# Antibody variants against ribonuclease VapC

The target is ribonuclease VapC from Actinomycetes. The site is a largely helical surface with adjoining loops, and the binder is an antibody Fv.

Target sequence: MIYLDTAALVKLIRHEAESAALVDWLDERQGTVLVTSTLAEVEVSRALLRSDPGLLTDVPAVMARVAKYEIDDVVRRTAAAYPSPDLRSLDAIHLATAHAVFGRQLTSFVTYDKRLLAVAEALGLPTDSPGAAGPATP

Starting design: VH: QVQLVQSGAEVKKPGASVKVSCKASGYTFTSNYMHWVRQAPGQGLEWMGYIRPKDDFTKYNEKFKGKATMTSDTSASTAYMELSSLRSDDTAVYYCARRGDDTGFAWAYWGQGTTVTVSS VL: DIVMTQSPSTLSASVGDRVTITCKASQSIPGPLAWYQQKPGKAPKLLISDASKLQSGVPSRFSGSGSGTEFTLTISSLQPDDFATYFCQQNGWSTFTFGQGTKLEIK

This is the structural model for those sequences.
Amino acid sequence: MIYLDTAALVKLIRHEAESAALVDWLDERQGTVLVTSTLAEVEVSRALLRSDPGLLTDVPAVMARVAKYEIDDVVRRTAAAYPSPDLRSLDAIHLATAHAVFGRQLTSFVTYDKRLLAVAEALGLPTDSPGAAGPATP
Amino acid sequence: QVQLVQSGAEVKKPGASVKVSCKASGYTFTSNYMHWVRQAPGQGLEWMGYIRPKDDFTKYNEKFKGKATMTSDTSASTAYMELSSLRSDDTAVYYCARRGDDTGFAWAYWGQGTTVTVSS
Amino acid sequence: DIVMTQSPSTLSASVGDRVTITCKASQSIPGPLAWYQQKPGKAPKLLISDASKLQSGVPSRFSGSGSGTEFTLTISSLQPDDFATYFCQQNGWSTFTFGQGTKLEIK
């Protein structure tokens, strides 16, 4: 399974610098189920309403391709328990959904937030940020 | 109501180029992708690529990379597809298409097609 | 890349028959699959989106089903107006793949 956070989902609707790489990366992995939190259903629409309200008509088509998981007791308790003080509540919900619900079934946790990536990696989650600018490797 | 009206039929010699137009009406032109499709005589449909008129971002099917060039003119609400270095096997009907508002990624709106004939 | 293979390539049937056209994907796909009808000299017409969602104005004798690697278009009682070529299409995030088509001939 591939977990997409809200920033990744917005890139599938609004063209951003990483969008081309993200859609190509997903098209290479079409056999893999895409998942997110039900929180993203709110966050995607709120983000687009603020920046590009004309794109709201594209939200249903994109969100229909992604399975959404509820913010249940396990997710809430897990999100509340993360020790990093810099991890924001909404990011903690995404991380807890990916980590506590999917765990070993997850082939990637996709986010573009540097702090969230660091916490996900420390938890042993596989991570990707397709198209993100990074240091060139040798 | 959404309409896509394409330019008329073209007859060209090998080595020439052709530019097909697709004029859109009934929606905000910059709010949707425009796809291009080829259909050779007696053959199936082939997706060639798309353009997003908002910023001219393009994606080509690898088969048509270097053959086709997609552009748009937002002031004229028109998408263009240019074929270069025409060969006889470029003879086909070329369509523009757009997804429907409630059809997911499926294409509800099609231009009438433009026949391009390449003959020696 | 995903390859979509339609069968049969040509199908002959009588008015009133039930016909089935199959589209197979080279790997499992989540359900974004479309079916189009094309009559000679005309642009394709969208019949079904998302494997099974019938489009407005399309007769109820058309239906779509399937998931994963196998998808079907069914016409429950064939009419003379149904003579056409039918295409399936896989809708990727940024790539789109048609089946090779099925020509339906009515006796």

All structures and binding effects here are computed, so experiments could show something different. Binder residues carry H: for the heavy chain or L: for the light chain, while target residues have no prefix. Numbering is sequential along each chain.

The site combines hydrophobic residues (L12, V23, L26, L34, V62) with charged ones (D24, D27, D52, D58, R65) and the loop residues H15 and Q30. Each mutant is built on and compared with the template, meaning the best design so far.

## L:G92S

L:G92, in CDR-L3, hydrogen-bonds to R65 through its backbone. Serine here is predicted to be strongly affinity-reducing. The mutant has no reliable bound structure, so its contacts are unknown. The loop may need a backbone shape that favors glycine, or may lack room for a side chain. The starting design remains the template.

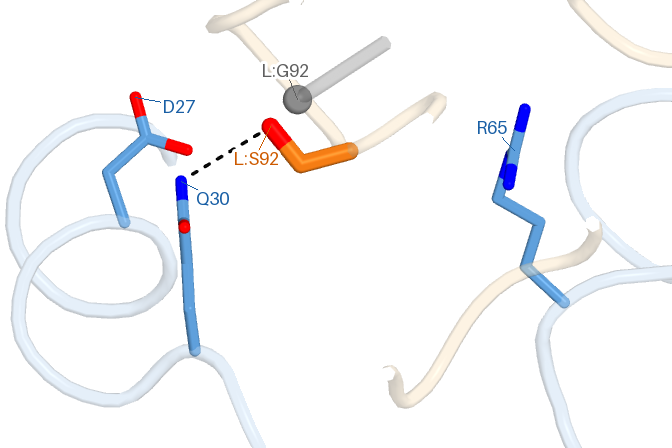
L:G92S beside D27, Q30 and R65, with the old residue in gray, the new one in orange and target residues in blue. Throughout, dashed lines are the polar contacts of just the one model drawn; the text goes by what most predictions agree on, which may be fewer bonds.

## L:P32N

L:P32, in CDR-L1, rests against R65. Its mutation to asparagine is worth a look, because it improves predicted binding. L:N32 still lies against R65 and also hydrogen-bonds to Q30. The gain plausibly comes from an amide that reaches a polar neighbor in a way proline's ring cannot. This mutant becomes the template.

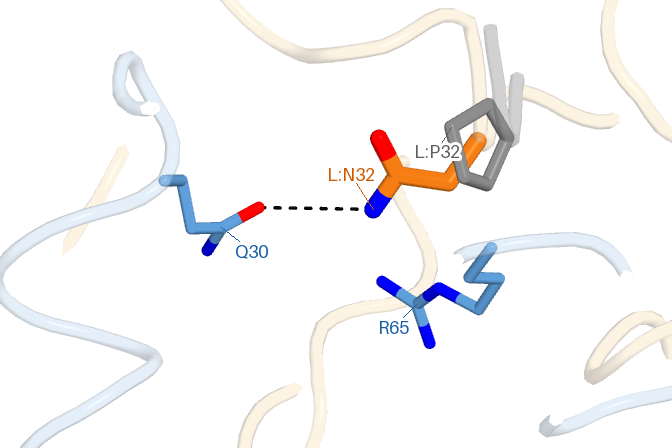
L:P32N with target residues Q30 and R65.

## H:S31N

The binder is altered by H:S31N in CDR-H1, where serine sits against G54. Its modelled grip stays about as it was. Asparagine meets the same glycine, and its longer side chain apparently finds nothing more to use. The template is unchanged.

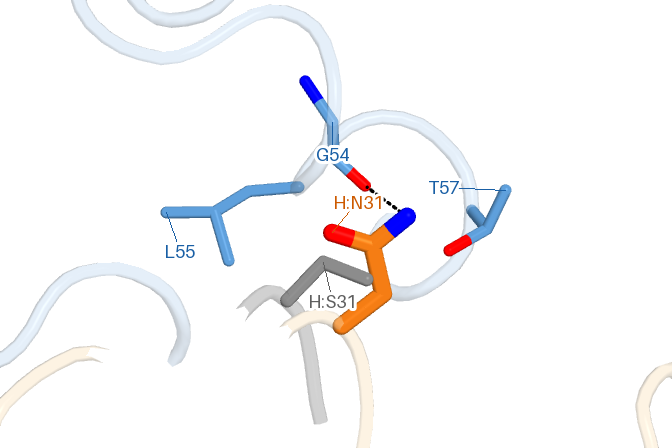
H:S31N near target residues G54, L55 and T57.

## H:R99H/L:G92T/L:W93D

H:R99, in CDR-H3, forms a salt bridge with D58 and hydrogen-bonds to the T57 backbone. In CDR-L3, the L:G92 backbone bonds to R65, while L:W93 nestles among L12, V23, L26, L34, V62 and R65 and bonds to D27 through its backbone. Once these mutations are introduced, the predicted interaction weakens greatly.

The mutant cannot be placed on the target with confidence. Aspartate is chemically a poor substitute for an indole ring on a hydrophobic patch, but its effect cannot be separated from those of the other mutations. None is kept.

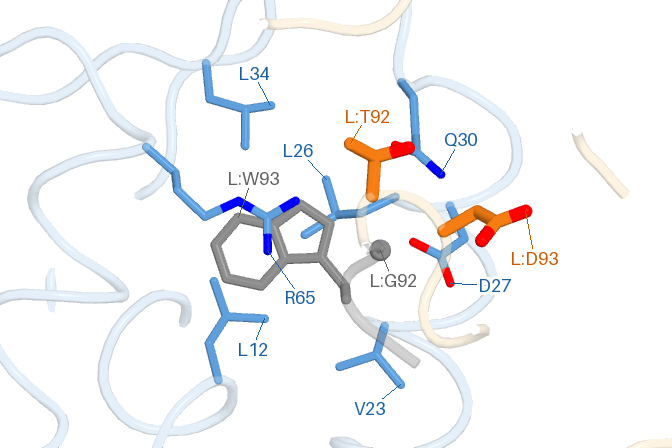
L:W93D and L:G92T laid onto the template's pose, with L12, V23, L26, D27, Q30, L34 and R65.

## H:R99Y/L:N32P/L:N91Q

H:R99 engages T57 and D58, L:N32 contacts Q30 and R65, and L:N91 in CDR-L3 bonds to R65 through its backbone. The combination is predicted to be strongly affinity-reducing, and yields no dependable complex. It removes the charge facing D58, reverses the favorable L:P32N and lengthens a side chain next to L:G92. Any of these could contribute, and the template stands.

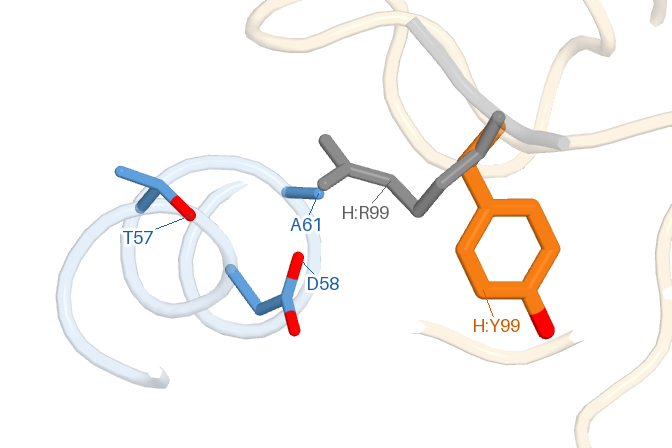
H:R99Y with target residues T57, D58 and A61.

## H:R52N

H:R52, in CDR-H2, lies against H15 and hydrogen-bonds to the I13 backbone. Asparagine here is worth a look, because it hardly moves predicted binding. The shorter side chain loses the bond to I13 and only grazes H15, which suggests that arginine's contacts bring little net benefit. The mutation is not carried forward.

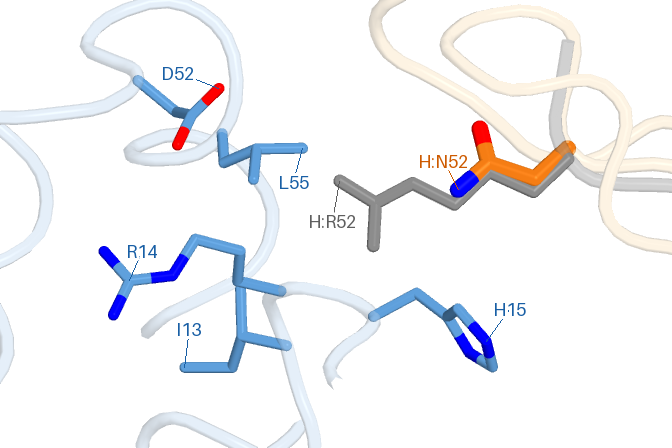
H:R52N among target residues I13, R14, H15, D52 and L55.

## L:G92Y

The binder is altered by L:G92Y, at the glycine whose backbone bonds to R65. Its predicted grip loosens sharply, and its position on the target becomes uncertain. Since small serine and bulky tyrosine both fare badly, the likely problem is having a side chain here at all. The template keeps glycine.

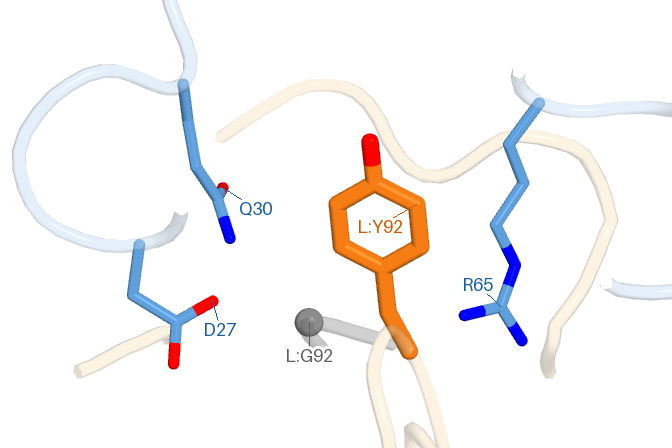
L:G92Y beside target residues D27, Q30 and R65.

## H:S31G/H:R99K/H:G104A

H:S31 meets G54, H:R99 holds T57 and D58, and H:G104 in CDR-H3 just brushes A61. Once these mutations are introduced, the computed interaction weakens greatly, leaving no trustworthy contacts to inspect. Lysine retains the charge but may not reproduce arginine's reach and hydrogen bonding. Adding or removing a glycine could also disturb the loops, so the cause is unresolved. The template is retained.

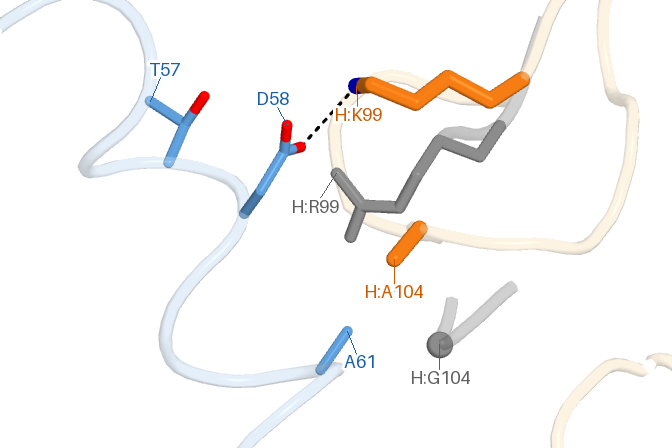
H:R99K and H:G104A near target residues T57, D58 and A61.

## H:K54H/H:G104N/L:G92N

H:K54, in CDR-H2, forms a salt bridge with D52. H:G104 lightly touches A61, and the L:G92 backbone bonds to R65. This set is predicted to be strongly affinity-reducing, with no well-defined binding mode. Losing L:G92 could be enough, given the single mutants there, so little can be concluded about the heavy-chain mutations. None is adopted.

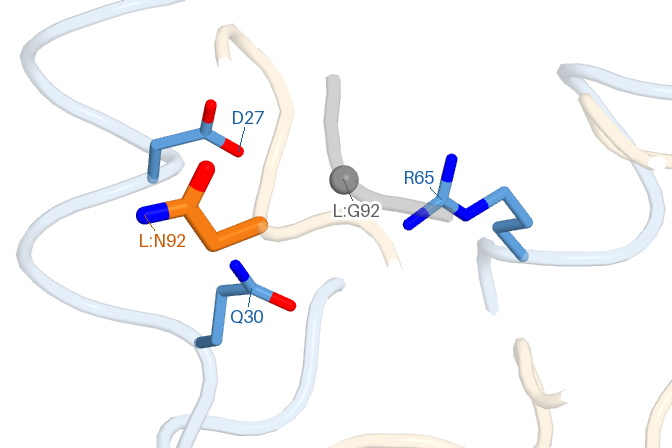
L:G92N laid onto the template's pose, beside D27, Q30 and R65.

## H:K54E/H:D101S/L:N91D

H:K54 pairs with D52, H:D101 in CDR-H3 skims T57, and the L:N91 backbone bonds to R65. This mutant is worth a look, because it leaves predicted binding about level.

H:E54 puts a negative charge close to the acidic D52, H:S101 has no consistent target contact, and L:D91 preserves the backbone bond. The D52 salt bridge may be dispensable, although an acid near R65 could be offsetting its loss. The template stays the same.

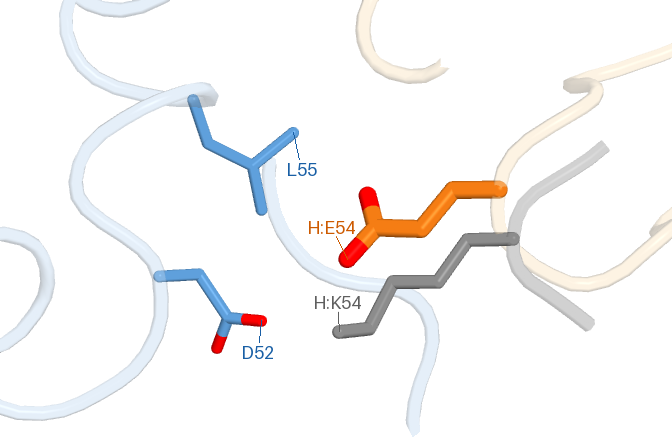
H:K54E with target residues D52 and L55.

## H:R99Y

The binder is altered by H:R99Y alone, replacing the arginine that bonds to D58 and the T57 backbone. Its modelled grip becomes far looser, and no credible bound arrangement emerges. Tyrosine can donate a hydrogen bond, but its neutral, rigid ring is probably a poor partner for D58. This mutation could by itself account for the result of H:R99Y/L:N32P/L:N91Q. Arginine stays.

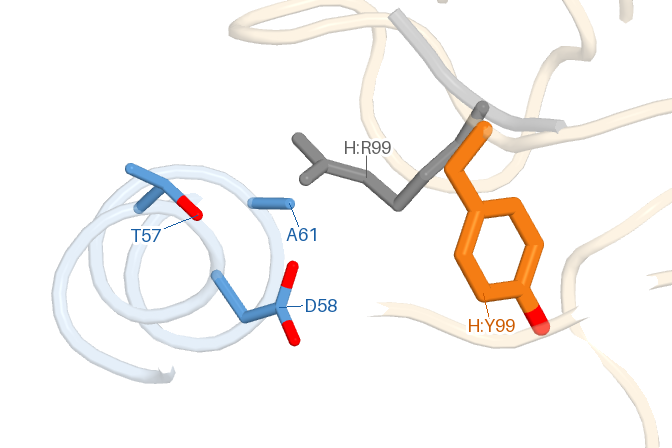
H:R99Y laid onto the template's pose, with T57, D58 and A61.

## H:R99S

Serine replaces the same arginine, the partner of T57 and D58. Once it is introduced, the predicted interaction weakens severely, and the contacts cannot be assigned. A small residue fares badly just as a large one does, pointing to the loss of arginine's charge and reach more than to crowding. The template is unchanged.

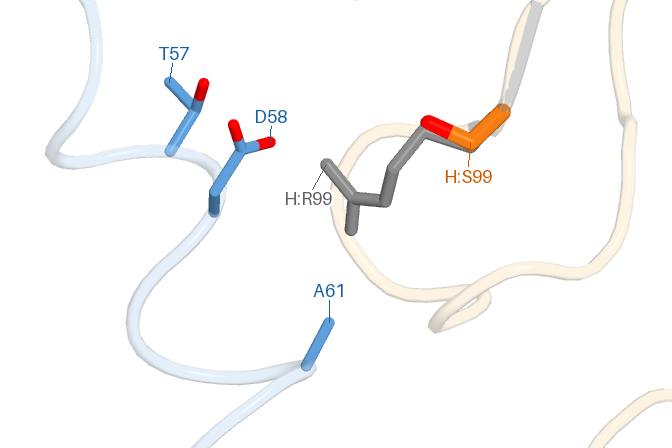
H:R99S laid onto the template's pose, with T57, D58 and A61.

## L:P30N

L:P30, in CDR-L1, lies against the target's Q30. Asparagine here is predicted to be strongly affinity-enhancing.

L:N30 only grazes Q30, so its own contacts do not explain the gain. Nearby, L:I29 now meets Q30, L:N91 gains a hydrogen bond to R65, and L:W93 settles against D27. Meanwhile, the L:S94 side chain and L:T95 backbone lose bonds to D27. Removing proline's constraint may let the light-chain loops seat differently. This mutant, carrying L:P30N/L:P32N, becomes the template.

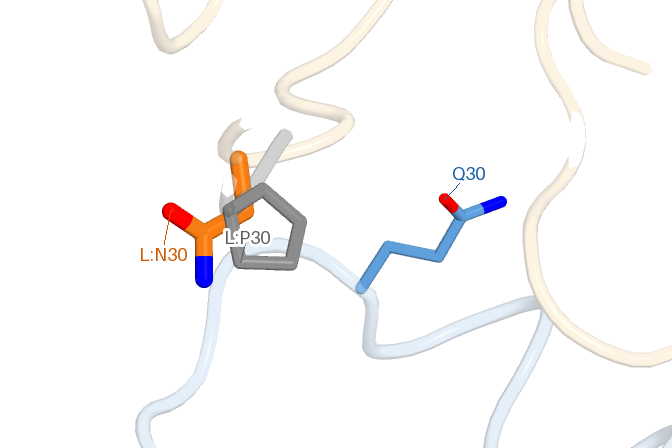
L:P30N beside target residue Q30.

## H:S31N/H:N32H/H:R52I

In this template, H:S31 lightly touches G54, L55 and D58, its CDR-H1 neighbor H:N32 brushes D58, and H:R52 rests on H15. The combination is worth a look, because it improves predicted binding.

H:N31 sits against G54, H:H32 remains at the edge of D58, and H:I52 lies on H15. In the light chain, L:N30 gains a hydrogen bond to the Q30 backbone, and L:S94 and L:T95 recover their bonds to D27. The L:I29 contact and L:N32 bond with Q30 disappear, as does the added bond from L:N91 to R65.

Isoleucine may suit the face of the H15 ring, but no single mutation can be credited, and H:S31N alone is roughly neutral on an earlier template. All three are carried forward.

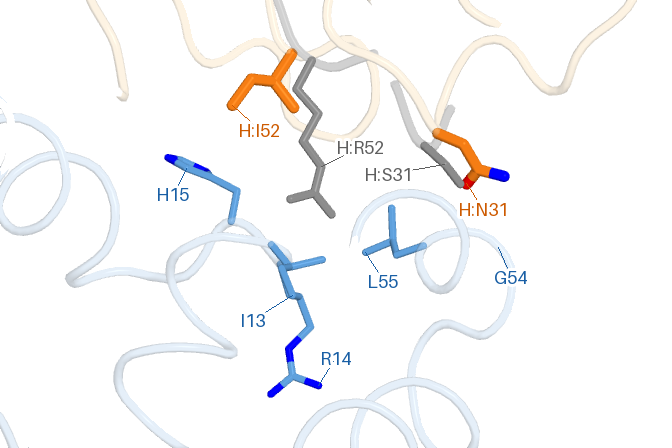
H:R52I and H:S31N with target residues I13, R14, H15, G54 and L55.

## The resulting design: H:S31N/H:N32H/H:R52I/L:P30N/L:P32N

This is the best design of the series. Its interface is modelled with confidence, and its predicted binding is far better than the starting design's.

Final sequence: VH: QVQLVQSGAEVKKPGASVKVSCKASGYTFTNHYMHWVRQAPGQGLEWMGYIIPKDDFTKYNEKFKGKATMTSDTSASTAYMELSSLRSDDTAVYYCARRGDDTGFAWAYWGQGTTVTVSS VL: DIVMTQSPSTLSASVGDRVTITCKASQSINGNLAWYQQKPGKAPKLLISDASKLQSGVPSRFSGSGSGTEFTLTISSLQPDDFATYFCQQNGWSTFTFGQGTKLEIK

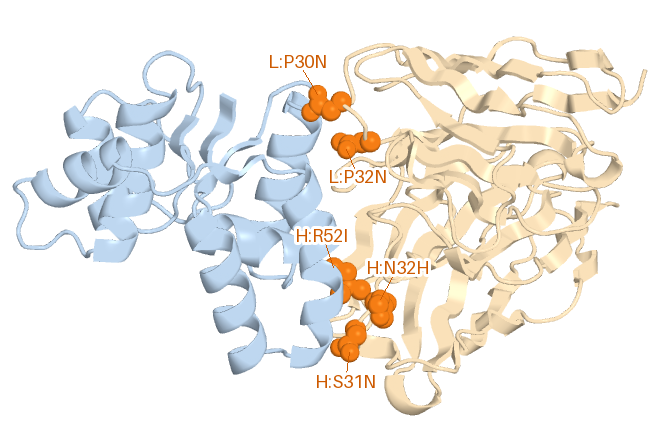
The whole final complex, with the target pale blue, the binder pale orange and side chains that differ from the start as orange spheres.

## What this target wants from a binder

The predictions favor arginine at H:99, facing D58, and glycine at L:92, beside R65. Every mutant that replaces either fares far worse, including the single mutants, so avoid changing them.

The modelled interface also rests on aromatic side chains: L:W93 on the patch around L12, V23, L26, L34 and V62, H:F105 against A61, V62 and R65, and H:F57 against H15 and A20. The acidic D24 is met by H:K59 and L:S94, and D27 by L:S94 and L:T95. None of these binder residues is varied alone, so the case for keeping them, and for avoiding an acid at L:93, is mainly structural.

In CDR-L1, near Q30, G31 and R65, the predictions favor asparagine over proline at both L:30 and L:32, each supported by a single mutant. H:52 and H:54 appear more forgiving and need not be positively charged, though the evidence for H:54 comes from a combination. H:N31, H:H32 and H:I52 are favored as a set.